# Reading a minibinder's interface with a GIY-YIG domain protein

The starting design is a 93-residue minibinder that sits along a strand of its target, a GIY-YIG domain-containing protein from candidate-phyla bacteria.

Target: MYYVYILFSKKDGNLYIGYTNDLKRRLREHKSGQSIATRNRLPLLLIHYESYLKWSDAKRREKFLKGGKGRAEFKIQLQDILRELGYKHL

Starting design: SNNKIEARFRIKGNRLTVTMNFSLRVTLKEAEEIERLIEALSKKFGVKSATIRIYPKNVEVTFEAKSASLVPSLRKELRSGFSKTLPGFKDLS

Structure prediction before any mutation:
């Protein structure tokens, strides 16, 4: 399975969208500060993930979620958790 | 857990979708059980694709079967698997 995931940064109130073939390993890397993209944004909370059989489908989904239409989609679907966490771009 | 899970199955051609609404937040154990079941059934039926989307209180699963003729059996096994592995599961379809 291939994963697309969304992290919320408690430090800056913003999101990180990523993809991986090993979600547990990647989340440990984020939490331990091993990711350059997120090390200065700790602590991070996993608020959503998706699993795909094919890597190309996961990669396509990750690119979609980073765009304007994808952001609009997950803001609606995640509005309750984002509101609870104080996400600043609702 | 005391999580109550209300599921609705929808069929359109070779596509099977199930939406599950949870009364509490989806646990890691529940998500792992769902993922194992979906991966096993995907292999057994040789599906074209499968997607699991995990939200705080909602899970959406979509299969694209090789043919529409396989969808009834896939749905039956999926419902059976959820019923066996998710104690609060109820099919509302």
């Amino acid at each position: 399975m291939y994963y697309v995931y969304i992290l919320f940064s408690k430090k800056d109130g913003n999101l990180y969208i990523g993809y991986t073939n090993d979600l547990k390993r990647r989340l440990r890397e984020h939490k331990s500060g091993q990711s350059i993209a997120t090390r200065n944004r700790l602590p991070l909370l996993l608020i959503h993930y998706e699993s795909y059989l094919k890597w190309s489908d996961a990669k396509r989904r990750e690119k979609f979620l980073k765009g304007g239409k994808g952001r609009a989609e997950f803001k609606i679907q995640l509005q309750d958790i984002l509101r609870e966490l104080g996400y600043k771009h609702l | 857990s005391n999580n109550k899970i209300e599921a609705r199955f929808r069929i359109k051609g070779n596509r099977l979708t199930v939406t599950m609404n949870f009364s509490l937040r989806v646990t890691l154990k529940e998500a792992e059980e769902i993922e194992r079941l979906i991966e096993a059934l995907s292999k057994k039926f040789g599906v074209k694709s499968a997607t699991i989307r995990i939200y705080p209180k909602n899970v959406e699963v979509t299969f694209e079967a090789k043919s529409a003729s396989l969808v009834p059996s896939l749905r039956k096994e999926l419902r059976s698997g959820f019923s066996k592995t998710l104690p609060g599961f109820k099919d509302l379809s």

The binder's third strand pairs with the target through backbone hydrogen bonds, from binder Ala50, Ile52 and Ile54 to target Leu53, Ser51 and Tyr49. Its first helix lies against target Met1, Tyr3 and Lys24, while binder Tyr55 and Pro56 reach the helical target residues Gln77, Leu78 and Ile81.

All complexes here are modelled, so every outcome is a prediction and not a measurement. Each design is built from the running best and compared with it, and only improvements are carried forward.

## 1. A50E and R53D

Do A50E and R53D sacrifice binding strength?

Result: Yes, predicted strength falls sharply, and no reliable pose emerges. In the running best, binder Ala50 rests against target Leu53, and binder Arg53 forms a salt bridge with target Glu50. Aspartate would probably repel that glutamate, though either replacement could be responsible.

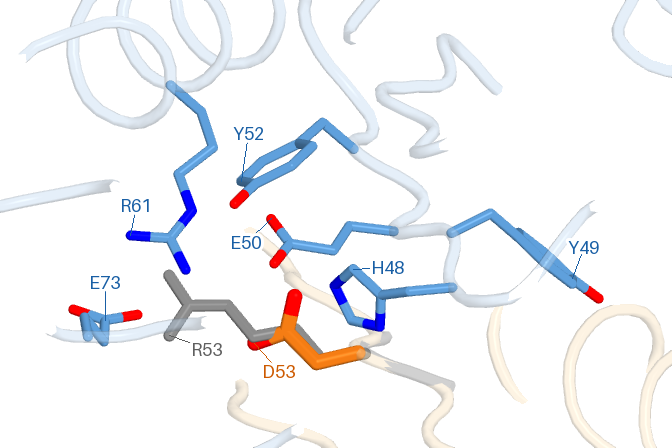
R53D overlaid on the earlier pose, with the old side chain gray, the new one orange and target residues including Glu50 and Tyr52 blue. The close-ups each come from a single predicted structure, whose polar contacts are dashed; only those that persist from model to model count as bonds in the text.

## 2. E35I and Y55W

E35I with Y55W would impair recognition of the target. True?

Result: True, predicted recognition is impaired. Binder Ile35 touches target Tyr3 and Tyr49, and binder Trp55 keeps the tyrosine's packing partners. However, the hydrogen bonds to target Tyr3 and Gln77 disappear, and extra packing apparently does not compensate.

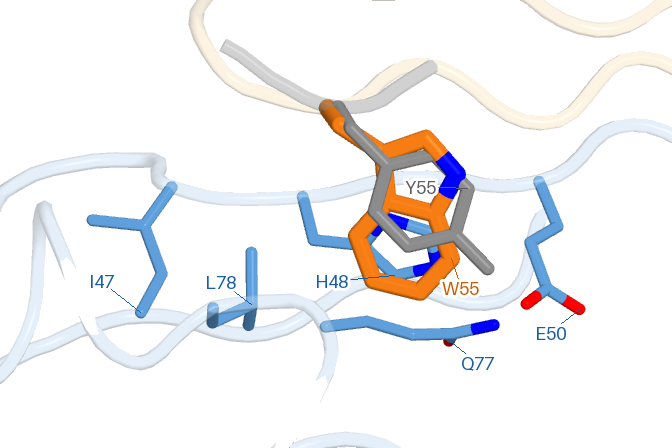
Y55W beside target His48, Gln77 and Leu78.

## 3. A31V and T51S

Would the A31V, T51S design be a stronger or weaker candidate?

Result: Neither; it is predicted to be about equivalent and is not kept. Binder Val31 settles against target Tyr49, which alanine only grazed, and binder Ser51 retains threonine's contact with target Tyr52. Binder Glu35 loses its hydrogen bond to target Tyr3, perhaps offsetting the added packing.

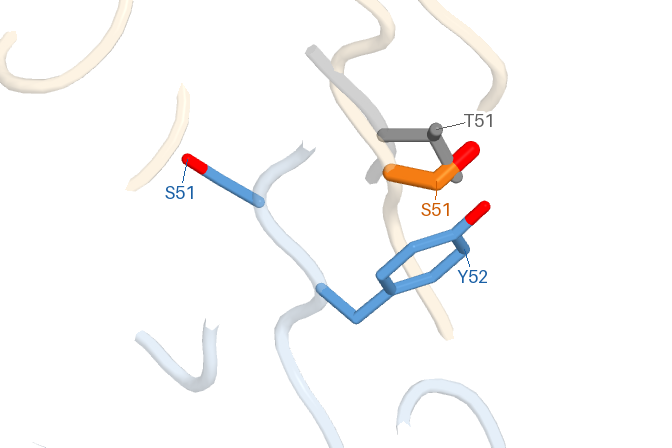
T51S beside target Ser51 and Tyr52.

## 4. K48M and I52R

Should K48M with I52R be avoided?

Result: Yes, predicted binding drops steeply, with no dependable pose. Binder Lys48 only brushes target Lys54, whereas binder Ile52 sits mid-strand against target Met1 and Ser51. A long, charged arginine there is the likelier problem.

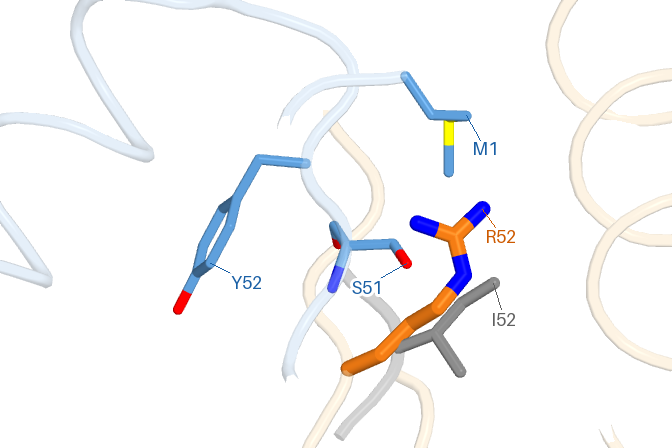
I52R overlaid on the earlier pose, near target Met1, Ser51 and Tyr52.

## 5. E35G and E39Q

Does the E35G, E39Q design bind better or worse than the running best?

Result: Worse; modelled binding drops. Binder Gln39 still touches target Met1, but binder Gly35 gives up glutamate's packing and hydrogen bond with target Tyr3. Glycine may also loosen the helix. Binder Ala50 loses its backbone bond to target Leu53 as well.

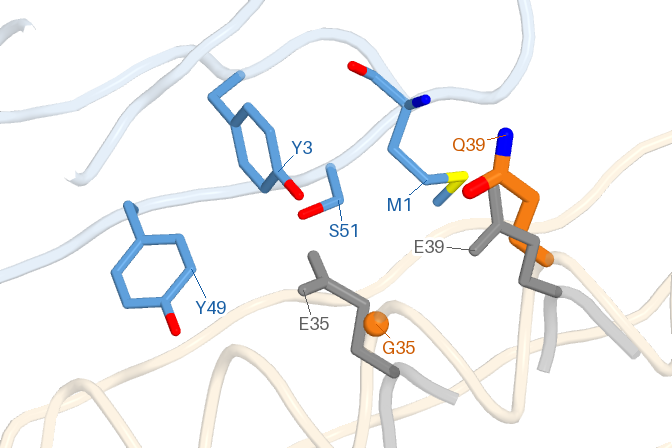
E35G and E39Q near target Met1, Tyr3 and Tyr49.

## 6. E35T and Y55L

Do E35T and Y55L cost binding strength?

Result: Yes, the predicted loss is large, and the binder cannot be placed with confidence. Threonine may be too short to reproduce binder Glu35's hydrogen bond to target Tyr3, and leucine lacks the ring that binder Tyr55 lays against target His48.

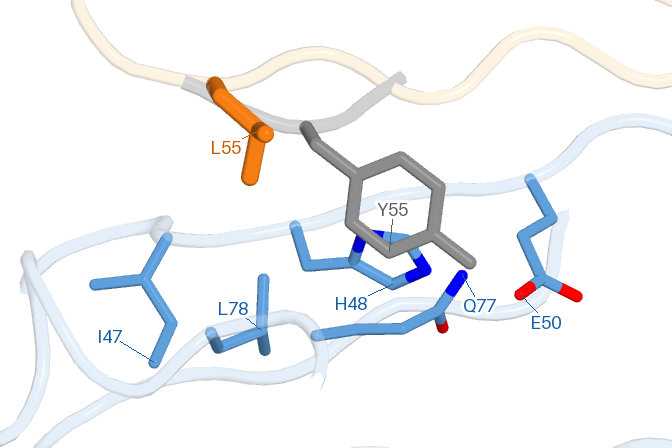
Y55L with target His48, Gln77 and Leu78.

## 7. E32D and I54V

E32D with I54V would impair recognition. True?

Result: Not true; predicted recognition improves greatly, and this becomes the running best. Each side chain shrinks by one carbon. Binder Asp32 keeps the salt bridge to target Lys24, while binder Val54 keeps the backbone bonds to target His48 and Tyr49 and still packs against the latter. These unchanged contacts do not explain the gain.

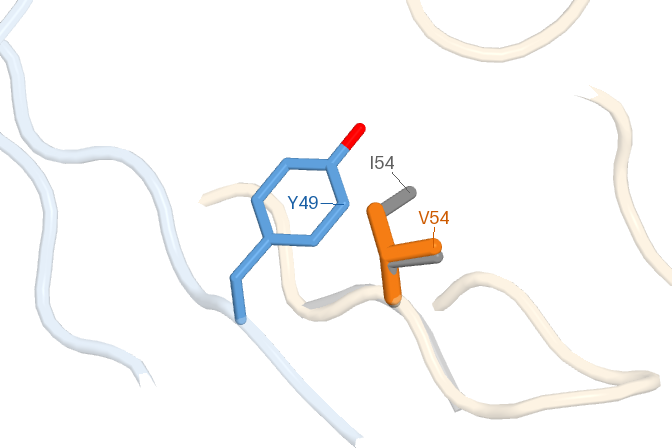
I54V beside target Tyr49.

## 8. S42H and I52Y

Would S42H with I52Y make a stronger or weaker candidate?

Result: Much weaker, the prediction suggests, with no trustworthy pose. In the running best, binder Ser42 lies against target Leu53 and binder Ile52 against target Ser51. Bulky rings at these positions may crowd the paired strands.

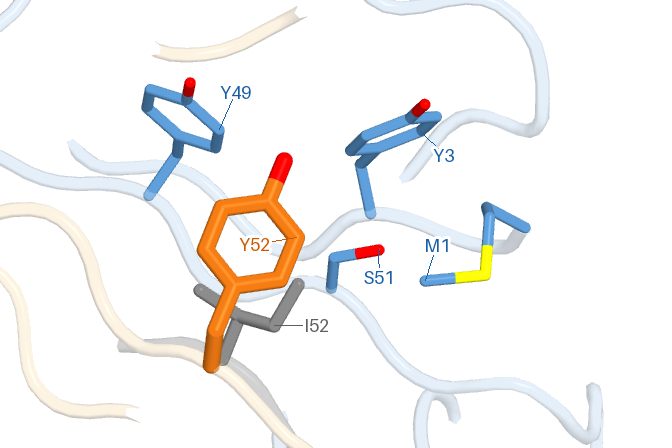
I52Y among target Met1, Tyr3, Tyr49 and Ser51.

## 9. A31G and E39L

Should A31G with E39L be avoided?

Result: No, the pair boosts predicted binding and joins the running best. Binder Gly31, like alanine, only grazes target Tyr49. Binder Leu39 trades glutamate's packing against target Met1 for a faint touch on target Leu53. Binder Pro56 gains contact with target Leu78, which may help, but the cause is unclear.

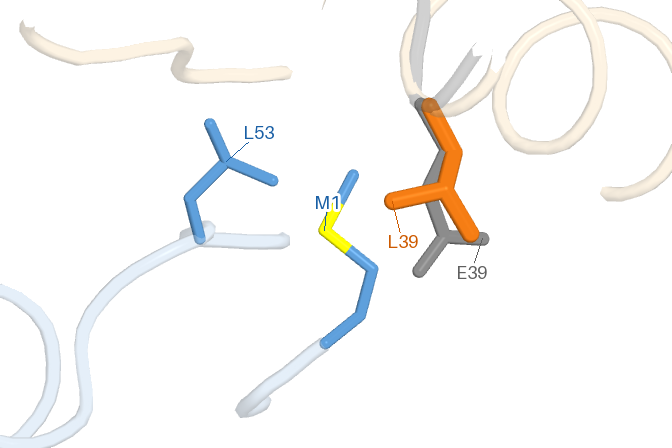
E39L near target Met1 and Leu53.

## 10. A50G and R53Q

Does the A50G, R53Q design bind better or worse?

Result: Far worse; computed binding drops. Binder Gly50 keeps its backbone bond to target Leu53 but loses alanine's packing. Binder Gln53 still touches target Glu50, without arginine's salt bridge or its hydrogen bond to target Tyr52. Any of these losses could matter.

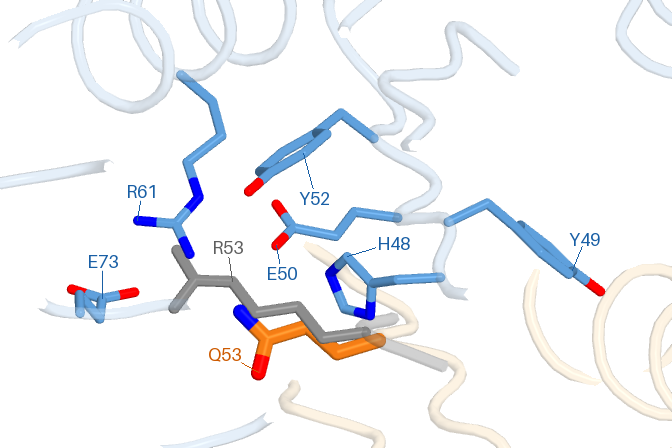
R53Q near target Glu50, Tyr52 and Arg61.

## 11. R25M and Y55L

Do R25M and Y55L sacrifice binding strength?

Result: Yes, much of the predicted strength goes. In a binder loop, Met25 loses the hydrogen bond that Arg25 now makes to the backbone of target Leu46. Binder Leu55 keeps tyrosine's neighbours but may fit them less well, and binder Arg53 loses its bond to target Tyr52.

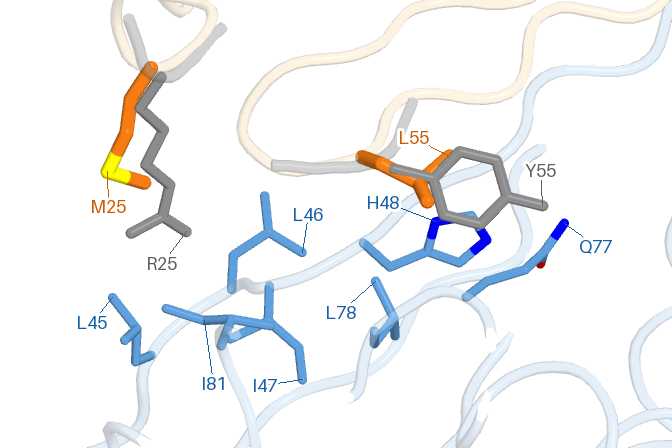
Y55L and R25M with target Leu46, His48, Gln77 and Leu78.

## 12. R25N and P56A

R25N with P56A would impair recognition. True?

Result: True, modelled recognition suffers. Binder Asn25 does not hold target Leu46 as arginine does, and binder Ala56 keeps target Ile81 but lets go of Leu78. Losing proline's ring may also make its loop floppier.

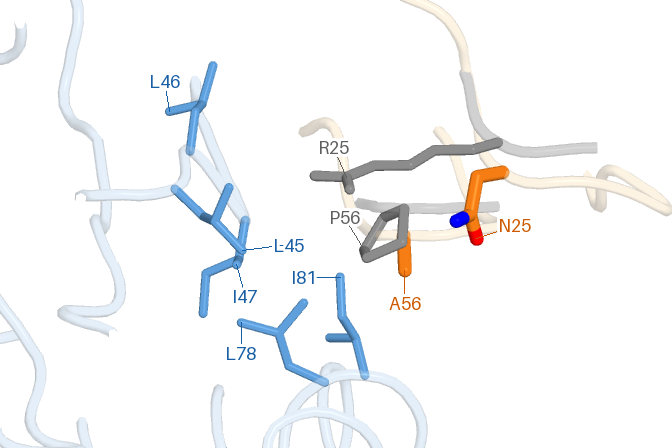
P56A and R25N with target Leu46, Leu78 and Ile81.

## 13. Y55F and P56L

Would Y55F with P56L be a stronger or weaker candidate?

Result: Weaker, by prediction. Binder Phe55 preserves tyrosine's packing partners, but binder Leu56 misses target Leu78 while keeping Ile81, suggesting that greater size cannot substitute for proline's shape. Binder Arg53 also loses its hydrogen bond to target Tyr52.

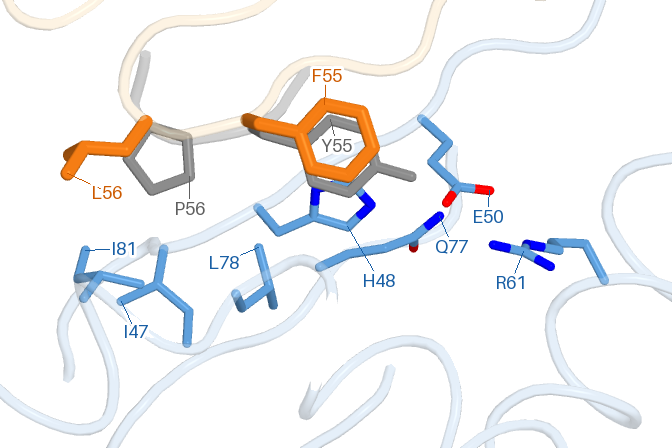
Y55F and P56L near target His48, Gln77, Leu78 and Ile81.

## 14. G31F and Y55Q

Should G31F with Y55Q be avoided?

Result: Yes, expected binding drops heavily. Binder Phe31 gains packing against target Tyr49. Binder Gln55 hydrogen-bonds to target His48 but no longer packs against it or Gln77, so the missing ring may outweigh the gains. Binder Lys48 also loses a backbone bond to target Lys54, and binder Pro56 leaves target Leu78.

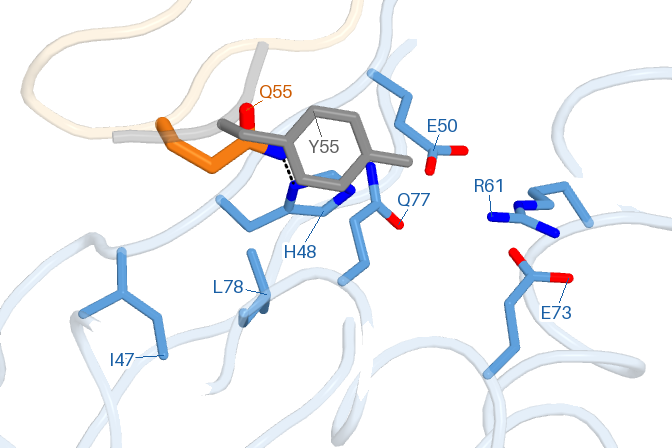
Y55Q beside target His48, Gln77 and Leu78.

## 15. R53D and P56G

Does the R53D, P56G design bind better or worse than the running best?

Result: Much worse, as modelled. Binder Asp53 finds hydrogen bonds to target His48 and Gln77, but replaces the salt bridge to target Glu50 with a probably repulsive pairing of like charges. Binder Gly56 abandons target Leu78 and Ile81 and merely skims Ile47.

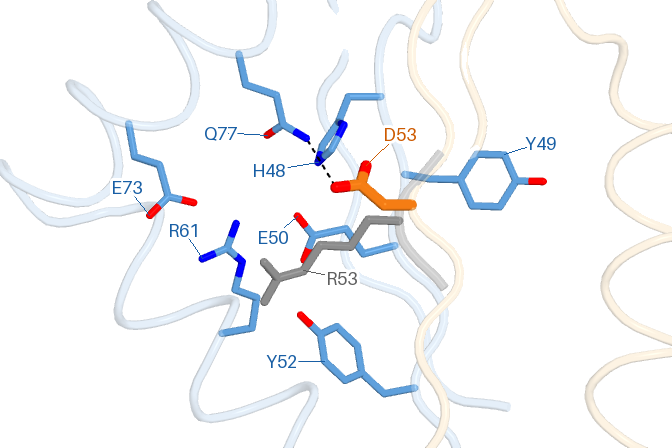
R53D among target His48, Glu50, Tyr52 and Gln77.

## 16. E35Y and A50W

Do E35Y and A50W give up binding strength?

Result: Yes, predicted strength falls a long way, and no convincing pose appears. Binder Glu35 normally fits against target Met1 and Tyr3, and binder Ala50 against target Leu53. One or both sites may lack room for an aromatic ring.

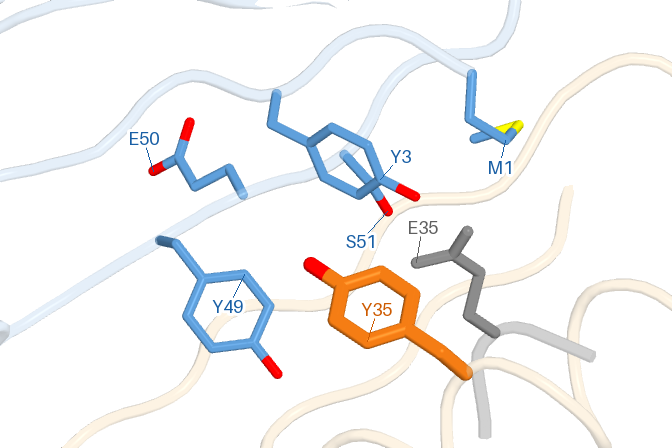
E35Y near target Met1, Tyr3 and Tyr49.

## 17. T51S and N58K

T51S with N58K would impair recognition. True?

Result: Not true; predicted recognition improves, and both replacements are kept. Binder Ser51 still touches target Tyr52, and binder Arg53 gains packing against target Arg61. On the binder's fourth strand, Lys58 hydrogen-bonds to target Gln77, where asparagine had no lasting contact. Since design 3 included T51S and was neutral, lysine is the likelier contributor, though it is not tested alone.

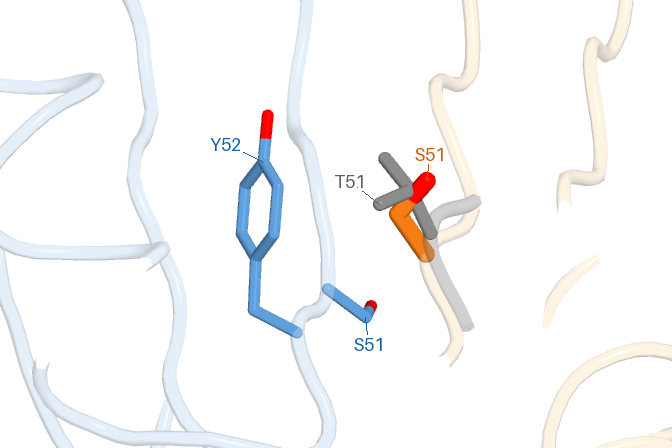
T51S next to target Ser51 and Tyr52.

## 18. S49I and K58Q

Would S49I with K58Q be a stronger or weaker candidate?

Result: Far weaker, according to the prediction. Binder Gln58 loses lysine's bond to target Gln77, while binder Ile49, like serine, hardly meets the target. Binder Leu28 and Asp32 gain packing, but contacts with target Met1, Leu53 and Lys54 are lost, suggesting a shifted fit.

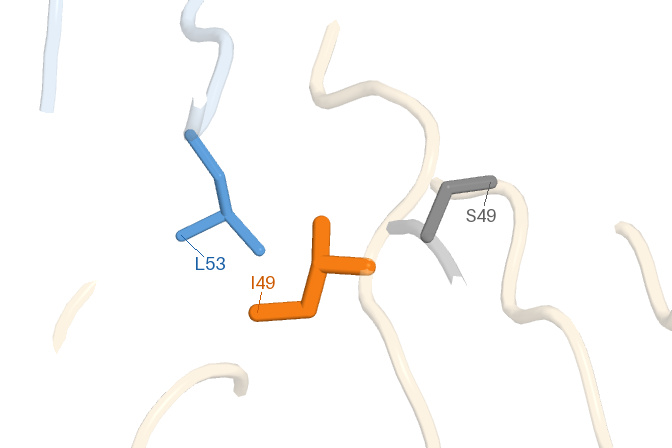
S49I near target Leu53, with the old binder overlaid on the new pose.

## The overall best

Design 17 ranks highest, with predicted binding far better than the start. It carries A31G, E32D, E39L, T51S, I54V and N58K.

Final sequence: SNNKIEARFRIKGNRLTVTMNFSLRVTLKEGDEIERLILALSKKFGVKSASIRVYPKKVEVTFEAKSASLVPSLRKELRSGFSKTLPGFKDLS

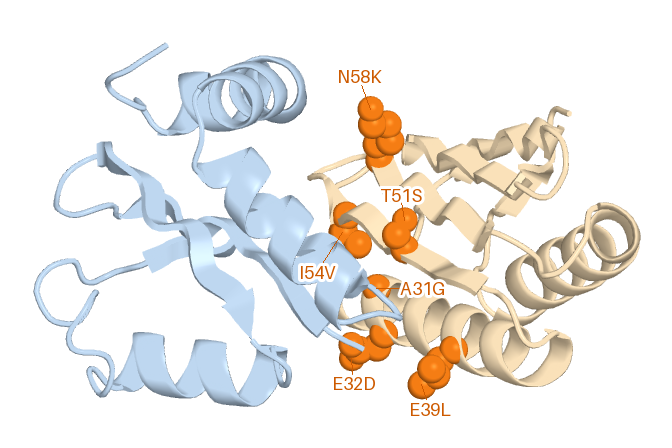
The final complex, with the target pale blue, the binder pale orange and side chains that differ from the start as orange spheres.

## What this target wants

The predictions favor a binder strand paired with the target from His48 to Leu53, using nonpolar binder Ala50, Ile52 and Val54. Along it, they favor a positive Arg53 facing target Glu50, followed by an aromatic Tyr55 against target His48 and Gln77 and a rigid Pro56 against target Leu78 and Ile81.

Around this core, they favor acidic binder Asp32 and Glu35 for target Lys24 and Tyr3, a small binder Ser42 against target Leu53, and a long hydrogen-bond donor, binder Lys58, for target Gln77.

In the binder, the predictions argue against large rings or charges at positions 50 and 52, neutral or acidic residues at 53, nonaromatic residues at 55, and replacing Arg25, Glu35 or Pro56. Because replacements always come in pairs, each single-position preference remains an inference.